Researcher: A tyrosine, flanked by two more on a helical surface, marks this site on a CobB/CobQ-like glutamine amidotransferase domain-containing protein from Bacillota. The binder is a nanobody, numbered sequentially rather than by an antibody scheme.

Target: MRIEILFPEYCNLFGDLGNIMYLKACMPDAEFIETSINSEPVFATEEVNLIYMGPMSERAQEKVIAKLMPYKERIEELIQAKQVFLFTGNAMEVLFREIIDGERTIPGLNIFDFSAVRDYAHRYNGNFYGEFNERKLVGCKTQFTMAYGANEHSFFAKGIRGIGINKNTFYEGVRRKNFYGTYLVGPLLVMNPYFTQYLMYHMGIEEPKLAYAEAIKTAYRQRLTELENKKTAMEKE

Starting nanobody: QLQLVESGGGLVQAGGSMRLSCAASRNVRLAVAGWHRQAPGKQRELVAKIFDGDIKYADSVKGRFTISRDNTKNTVYLQMNSLKVEDTAVYYCAAIDFLEFEKYWGQGTQVTVSS

Predicted starting complex, target first:
């Protein structure tokens, strides 16, 4: 079991490496490989069970795009082969057609036909309550970017409360085969035991066991109750 | 607690066909569902599984066996064609419920293929 963590010296915002810390607790015998921006990714030539990338600064996105551009076809090949990817926050935008920053347009890898639009004046901060595979899913968003593109047949999660990839849809994130991209942070895996087990299963674990399972499931049910209460505000300042 | 009950087993001649059914006590649409078998003196082995639109077969049964499910009846099927003597085994239905992540087994149904 081998987990590749892309560019953790840049891709480490919002405590989102907590996803990796939780996976280490769930899979203590797994190999966690940290790939530096200055090194060739392991996935370029070798098999791994998960390719992970967390949120990063806007300046870091341009460096990561430049680093990954030579591997576009390899990434497309791996997605088609059902390789498991988890890209959280603005990490998924690296694979979009473009990122629009005022008058400037930054080309992405163009694997997904989406446009990310930066708006530094209007940070969205809020809760999310929705479904992944018809199971309830909870999370948080902290983002200056909204994404535009058709994801009604390729979303990660369908929102019930909160916003999707932008304020005009409930369809959150981007999914293609076993690629999972989402703006949900918080960390996503600790908050969602079903998705964590689902992810581990597709990584090749026939019977995934969650660390701290009873505490995690109790916290999950408590958050569901909180977010199902209509008095709970979804958007925060 | 999820309960699984197999039916449809019995005696069949080589080259024949048989359909196994696995009735679940509740909806298993979002679970990994599958069939395993255990021949005398052998370890239990996967035969087929279905999850999230993906189907996997053991190499020994590819092209001869077909797994399917009917979510309105909470039932998983195994259609077995071109049966061989080596297909003789106890066949077990299995399901994994991801939220609780427990693996549930049926009690098994005997399939005997005579030459």
């Amino acid at each position: 079991m081998r987990i590749e963590i892309l560019f953790p010296e840049y891709c480490n915002l919002f405590g989102d490496l907590g996803n990796i810390m939780y996976l280490k607790a769930c899979m203590p015998d797994a190999e966690f490989i940290e790939t530096s921006i200055n090194s060739e990714p392991v996935f370029a030539t070798e098999e791994v069970n998960l390719i992970y990338m967390g949120p990063m600064s806007e300046r870091a996105q341009e460096k990561v795009i430049a680093k990954l551009m030579p591997y576009k076809e390899r990434i497309e090949e791996l997605i088609q082969a059902k390789q498991v990817f988890l890209f959280t926050g603005n990490a998924m935008e690296v694979l979009f057609r473009e990122i629009i920053d005022g008058e400037r347009t930054i080309p992405g890898l163009n694997i997904f036909d989406f446009s990310a639009v930066r708006d530094y004046a209007h940070r969205y901060n809020g809760n999310f309550y929705g479904e992944f595979n018809e199971r309830k899913l909870v999370g948080c968003k902290t983002q200056f970017t909204m994404a535009y593109g058709a994801n009604e047949h390729s979303f990660f999660a369908k929102g019930i409360r909160g916003i999707g990839i932008n304020k005009n849809t409930f369809y959150e994130g981007v999914r293609r085969k076993n690629f999972y991209g989402t703006y949900l942070v918080g960390p996503l895996l600790v908050m969602n035991p079903y998705f964590t087990q689902y992810l581990m299963y597709h990584m090749g674990i026939e019977e995934p066991k969650l660390a701290y399972a009873e505490a995690i499931k109790t916290a999950y049910r408590q958050r569901l109750t909180e977010l199902e209460n209509k008095k709970t505000a979804m958007e925060k300042e | 607690q999820l309960q699984l009950v197999e039916s449809g087993g019995g005696l069949v001649q080589a080259g024949g066909s048989m359909r196994l059914s696995c009735a679940a006590s509740r909806n298993v649409r979002l679970a990994v569902a599958g069939w395993h078998r255990q021949a005398p003196g052998k370890q239990r082995e996967l035969v087929a599984k279905i999850f999230d639109g993906d189907i996997k077969y053991a190499d020994s049964v590819k092209g001869r066996f077909t797994i399917s499910r009917d979510n309105t009846k909470n039932t998983v099927y195994l259609q077995m064609n071109s049966l061989k003597v080596e297909d003789t085994a106890v066949y077990y239905c299995a399901a994994i419920d991801f939220l609780e992540f427990e693996k549930y087994w049926g009690q098994g149904t005997q399939v005997t293929v005579s030459s």

Modeller: All the structures and binding effects here are computed, not measured. Each variant is compared with the reference, the best design so far. The starting nanobody has no reliable pose, so its contacts are unknown.

Researcher: True or false: p.Leu30Phe, in CDR1, would favor binding.

Modeller: False; predicted binding is about the same. The pose stays uncertain with the larger aromatic side chain.

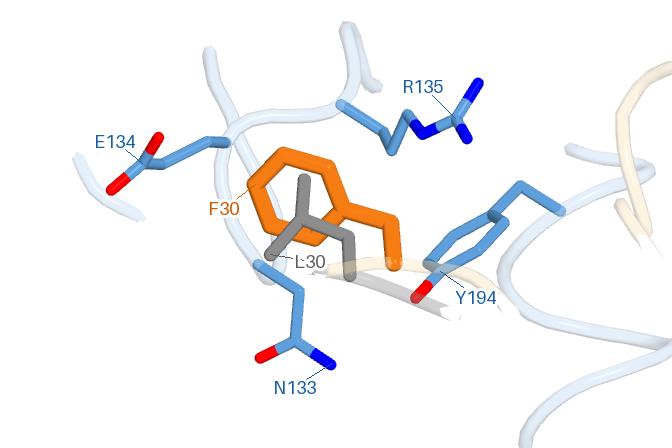
Substitution p.Leu30Phe, with the old side chain gray, the new one orange, and target residues including Arg135 and Tyr194 blue. Dashes in these pictures mark polar contacts in a single prediction; the text follows the consensus of the predictions, so the two can differ.

Researcher: Does p.Phe51Glu, in CDR2, reduce binding?

Modeller: Yes, it reduces predicted binding. A charge replaces a hydrophobic ring, but there are no dependable contacts to explain the loss.

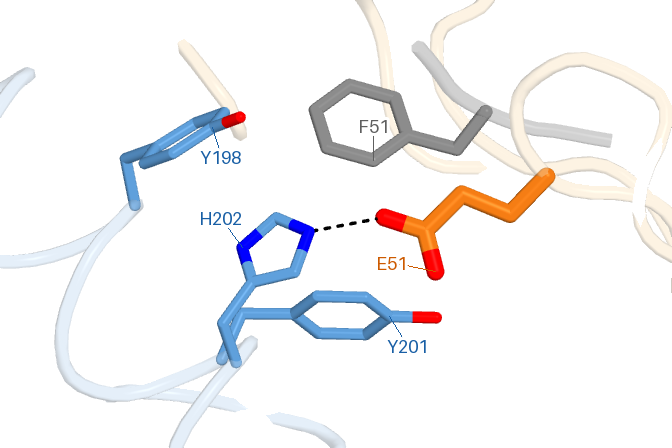
Substitution p.Phe51Glu with target Tyr198, Tyr201 and His202.

Researcher: Is p.Phe51Met something I'd regret ordering, binding-wise?

Modeller: Not really; expected binding is essentially unchanged. This flexible hydrophobic side chain leaves the pose unresolved.

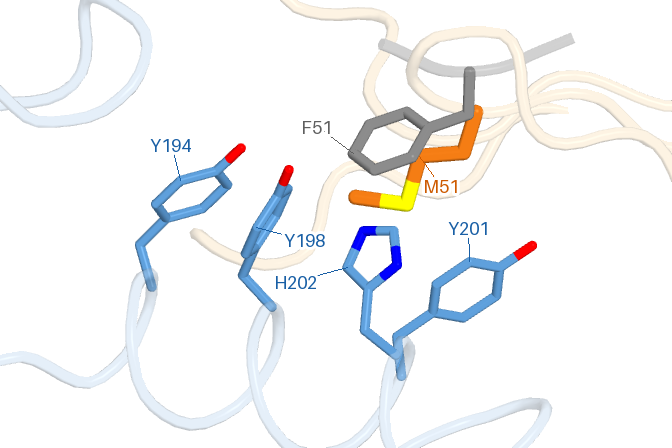
Substitution p.Phe51Met with target Tyr198, Tyr201 and His202.

Researcher: True or false: p.Phe98Met, in CDR3, would favor binding.

Modeller: False; modelled binding stays about level, still without a settled pose. The starting design remains the reference.

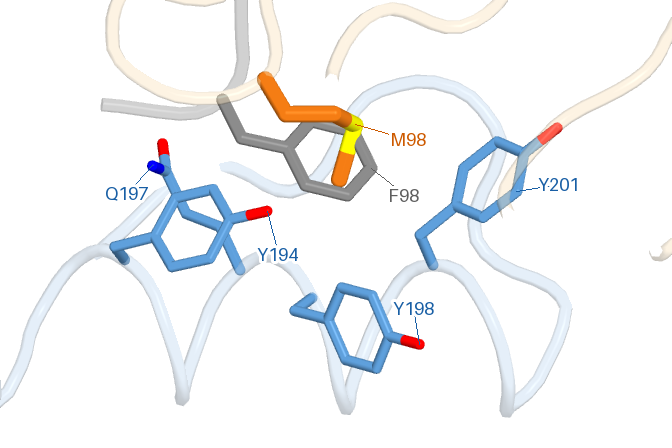
Substitution p.Phe98Met with target Tyr194, Gln197, Tyr198 and Tyr201.

Researcher: Does p.Leu30Ser/p.Asp97Glu, spanning CDR1 and CDR3, reduce binding?

Modeller: No, it greatly increases predicted binding and becomes the reference. A defined pose appears, with Ser30 resting against target Arg135 and Tyr194, hydrogen bonding to the former and making a backbone hydrogen bond with the latter. Glu97 only grazes Arg135. A small polar residue may fit here better than leucine, but neither substitution can be credited alone.

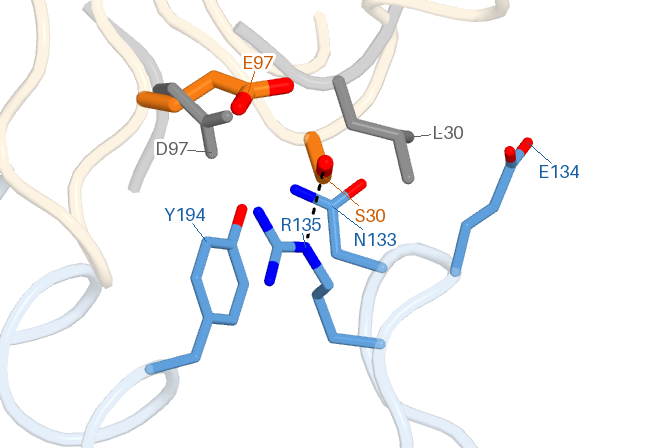
Substitutions p.Leu30Ser/p.Asp97Glu with target Arg135 and Tyr194.

Researcher: Would I regret ordering p.Ser30Ala/p.Phe98Tyr? Ser30 has those contacts, while Phe98 lies against target Tyr194, Gln197, Tyr198, Tyr201 and Pro208.

Modeller: Probably; computed binding gets far worse, and the pose becomes uncertain. Removing serine's hydroxyl or adding one to a closely packed ring could each be responsible.

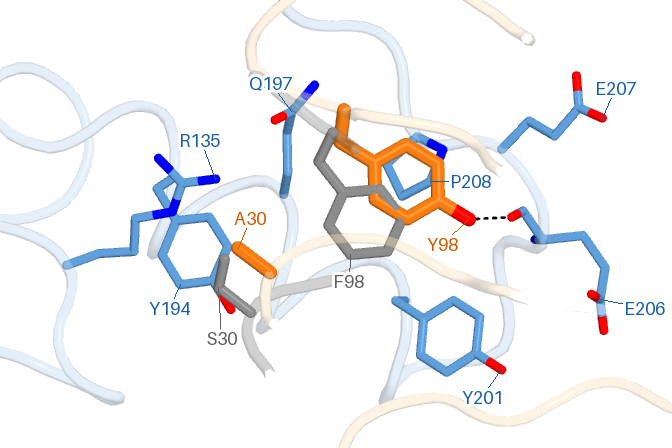
Substitutions p.Ser30Ala/p.Phe98Tyr with target Arg135, Tyr194, Gln197 and Tyr201.

Researcher: True or false: p.Ser30Arg, at that same spot beside target Arg135 and Tyr194, would favor binding.

Modeller: False; it is predicted to disfavor binding. Arg30 forms a salt bridge with target Glu134 in place of serine's contacts, while binder Asn27 loses its hydrogen bond to Glu134 and Arg29 its packing there. Binder Lys49 gains contact with target Tyr201, but the long arginine seems to disrupt more than it adds.

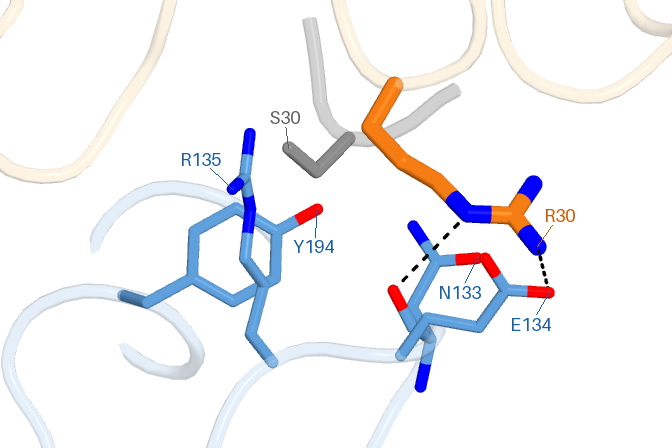
Substitution p.Ser30Arg with target Glu134, Arg135 and Tyr194.

Researcher: Glu100 in CDR3 forms salt bridges with target Lys217 and Arg221. Does p.Glu100Asp reduce binding?

Modeller: Yes, modelled binding falls. Asp100 keeps the bridge to Lys217 but loses Arg221, probably because the same charge sits on a shorter arm.

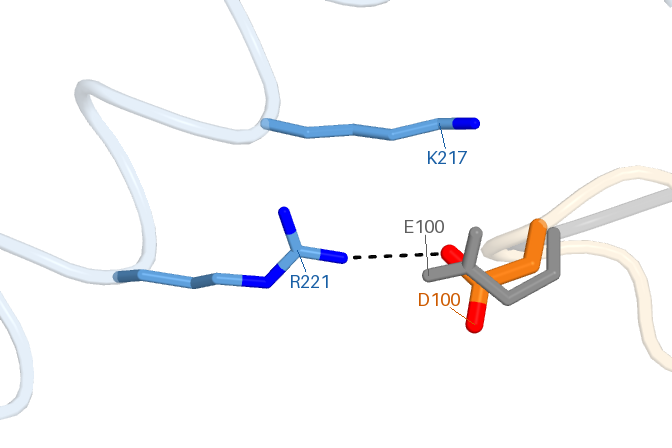
Substitution p.Glu100Asp with target Lys217 and Arg221.

Researcher: Is p.Arg29Tyr/p.Asp52Leu an order I'd regret? Arg29 in CDR1 pairs with target Glu134. Asp52 in CDR2 pairs with target Arg175, touches Asn133 and hydrogen bonds to Tyr198.

Modeller: Probably; expected binding is much worse, and no reliable pose remains. Losing salt bridges from both loops is a plausible cause, though the two substitutions' shares are unknown.

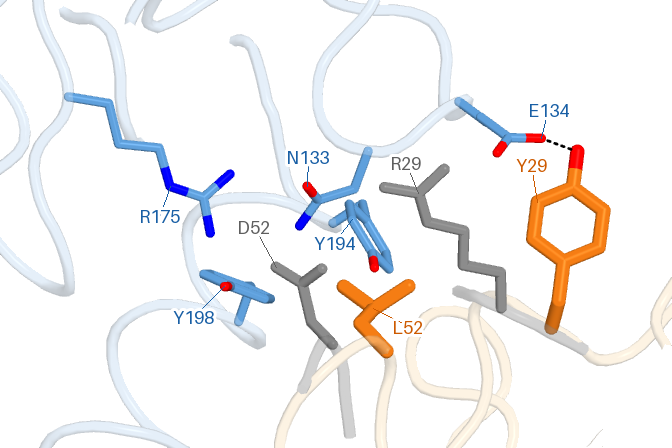
Substitutions p.Arg29Tyr/p.Asp52Leu with target Glu134, Arg175 and Tyr198.

Researcher: Glu97 just brushes target Arg135. True or false: p.Glu97Gln would favor binding.

Modeller: False; predicted binding weakens. Gln97 makes no persistent target contact, binder Asn27 loses its hydrogen bond to target Glu134, and binder Phe98 leaves target Pro208. The negative charge may help position the loops, since direct contact explains little here.

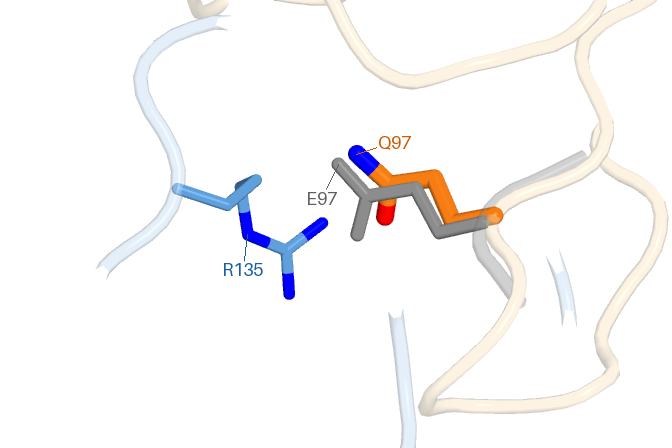
Substitution p.Glu97Gln with target Arg135.

Researcher: Asp54 in CDR2 forms a salt bridge with target Lys82 and touches His202. Does p.Asp54Tyr reduce binding?

Modeller: No, computed binding holds, and the reference keeps Asp54. Tyr54 lies against target Lys82, Asn178 and His202, hydrogen bonding to Asn178 and the Lys177 backbone. These gains may merely offset losing the salt bridge and binder Phe98's contact with target Tyr198.

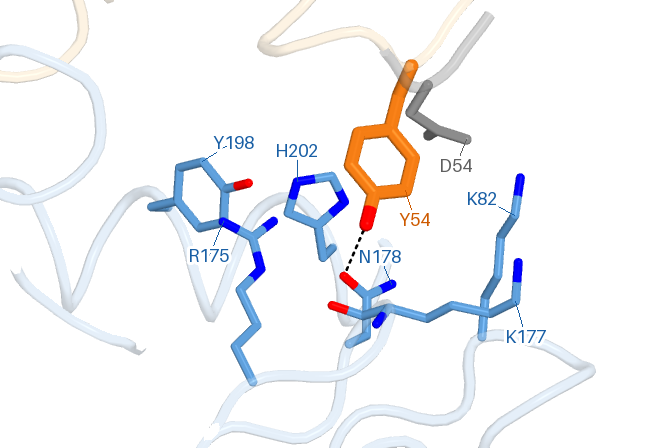
Substitution p.Asp54Tyr with target Lys82, Lys177, Asn178 and His202.

Researcher: Would I regret p.Ser30Val/p.Phe98Ile? It replaces the serine bonded to target Arg135 and the ring among the target's tyrosines.

Modeller: Probably; predicted binding drops sharply, and the nanobody can no longer be placed with confidence. Both new side chains branch near the backbone and may fit poorly, but either could account for the loss.

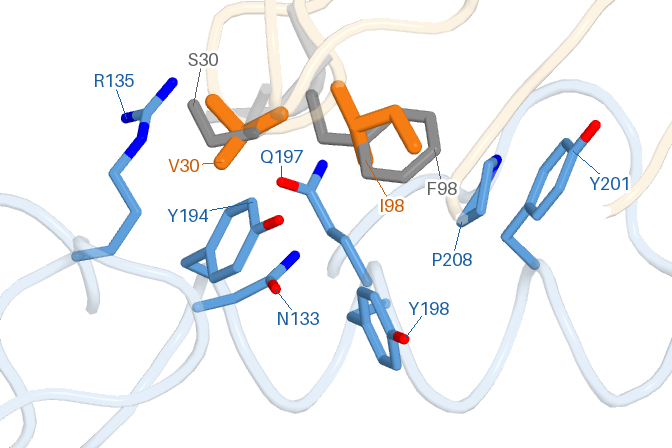
Substitutions p.Ser30Val/p.Phe98Ile with target Arg135, Tyr194, Tyr198 and Tyr201.

Researcher: Leu99 in CDR3 contacts target Pro193 and Lys217, with backbone hydrogen bonds to Gln197 and Lys217. True or false: p.Leu99Asp would favor binding.

Modeller: False; it is expected to disfavor binding. Asp99 only skims target Arg135, Gln197 and Lys217. Binder Ser30 also loses its packing against Arg135 and its backbone bond to target Tyr194. Despite the nearby positive charges, this position appears to need hydrophobic bulk.

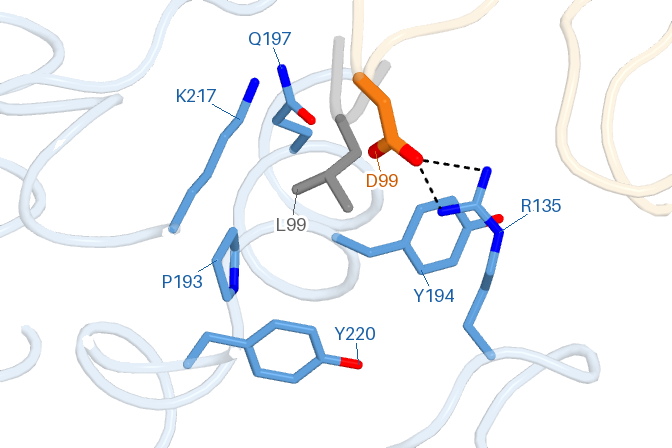
Substitution p.Leu99Asp with target Pro193, Gln197 and Lys217.

Researcher: In the reference, Phe51 sits against target Tyr198, Tyr201 and His202. Does p.Phe51Ser reduce binding?

Modeller: No, modelled binding holds, and the reference stays. Ser51 hydrogen bonds to His202, binder Asp52 to target Asn133, and the binder's Gly53 backbone to target Lys82. These new bonds may compensate for the missing ring and for contacts lost by binder Arg29, Phe98 and Leu99.

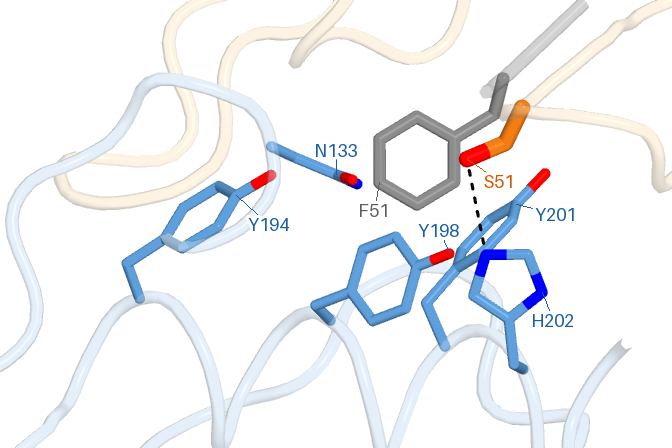
Substitution p.Phe51Ser with target Tyr198, Tyr201 and His202.

Researcher: Is p.Phe51Leu, replacing that same ring, something I'd regret ordering?

Modeller: No, it greatly improves predicted binding and becomes the reference. Leu51 keeps the packing against target Tyr198, Tyr201 and His202 and adds a backbone hydrogen bond to His202, while binder Asp52 gains a bond to target Asn133. There are costs: binder Ser30 loses its hydrogen bond to target Arg135, and binder Arg29 leaves target Glu134 for Asn133, near the like-charged Arg175.

Leucine may let the loop settle while preserving packing that serine gives up. Methionine brings no such predicted gain, although that comparison uses the starting design, whose pose is unresolved.

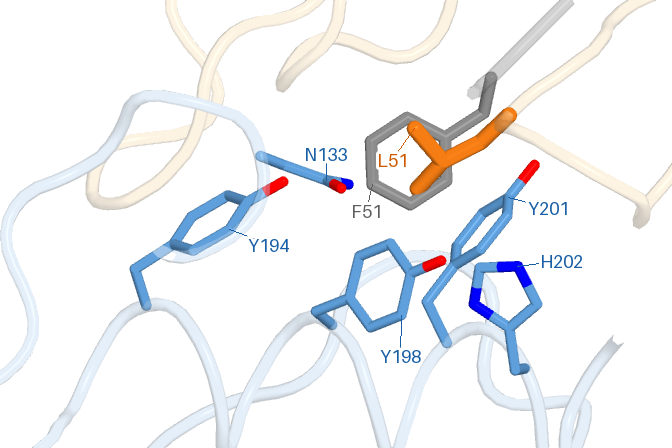
Substitution p.Phe51Leu with target Asn133, Tyr198, Tyr201 and His202.

Researcher: Gly53 in CDR2 makes a backbone hydrogen bond to target Lys82. True or false: p.Gly53Asp would favor binding.

Modeller: True; computed binding improves, and the substitution is kept. Asp53 retains that bond and adds packing against target Lys82 and Lys177. An acid plausibly suits these lysines, although no salt bridge is modelled.

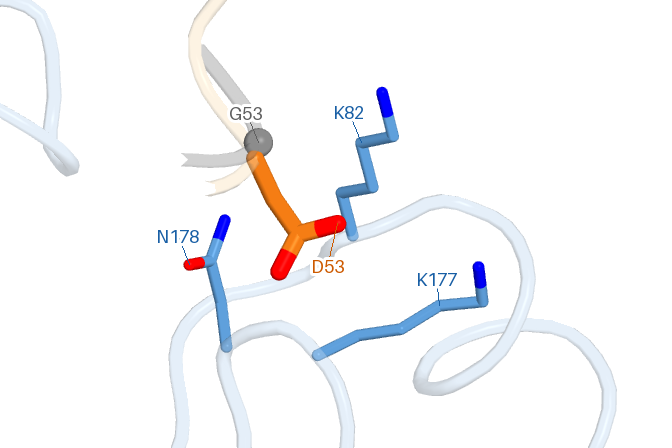
Substitution p.Gly53Asp with target Lys82, Lys177 and Asn178.

Researcher: Which design is best overall?

Modeller: The one carrying p.Leu30Ser/p.Phe51Leu/p.Gly53Asp/p.Asp97Glu. It has a confidently modelled interface and far better predicted binding than the start.

Its sequence: QLQLVESGGGLVQAGGSMRLSCAASRNVRSAVAGWHRQAPGKQRELVAKILDDDIKYADSVKGRFTISRDNTKNTVYLQMNSLKVEDTAVYYCAAIEFLEFEKYWGQGTQVTVSS

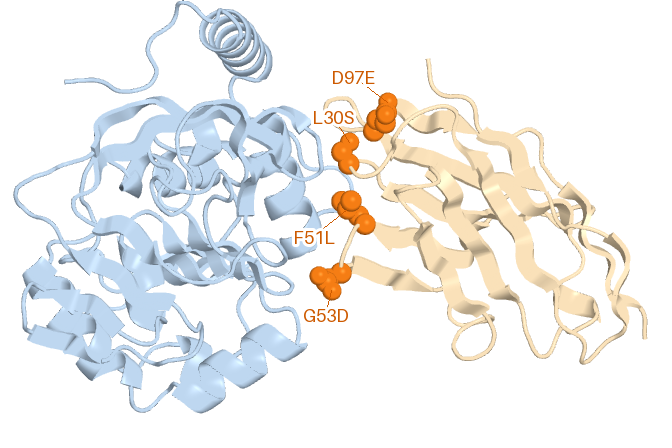
The final complex, with the target pale blue, the binder pale orange, and side chains that differ from the start as orange spheres.

Researcher: What does this target want from a binder?

Modeller: The predictions favor a hydrophobic center over target Tyr194, Tyr198 and Tyr201, supplied by binder Leu51, Phe98 and Leu99. Leucine is preferred to phenylalanine at 51. The case for Phe98 rests mainly on its contacts, since the variants that lose ground by replacing it also change position 30.

Around that center, they favor small, polar Ser30 together with acidic Glu97, an aspartate at 53 beside the target's lysines, and glutamate's reach at 100. Binder Asp52 pairs with target Arg175, though its contribution is not isolated, and binder position 54 accepts aspartate or tyrosine.

They disfavor acids at binder positions 51 and 99, arginine at 30, neutral glutamine at 97 and a shorter acid at 100. The largest predicted losses come from replacing Ser30 and Phe98 together, or removing the charges of Arg29 and Asp52 together.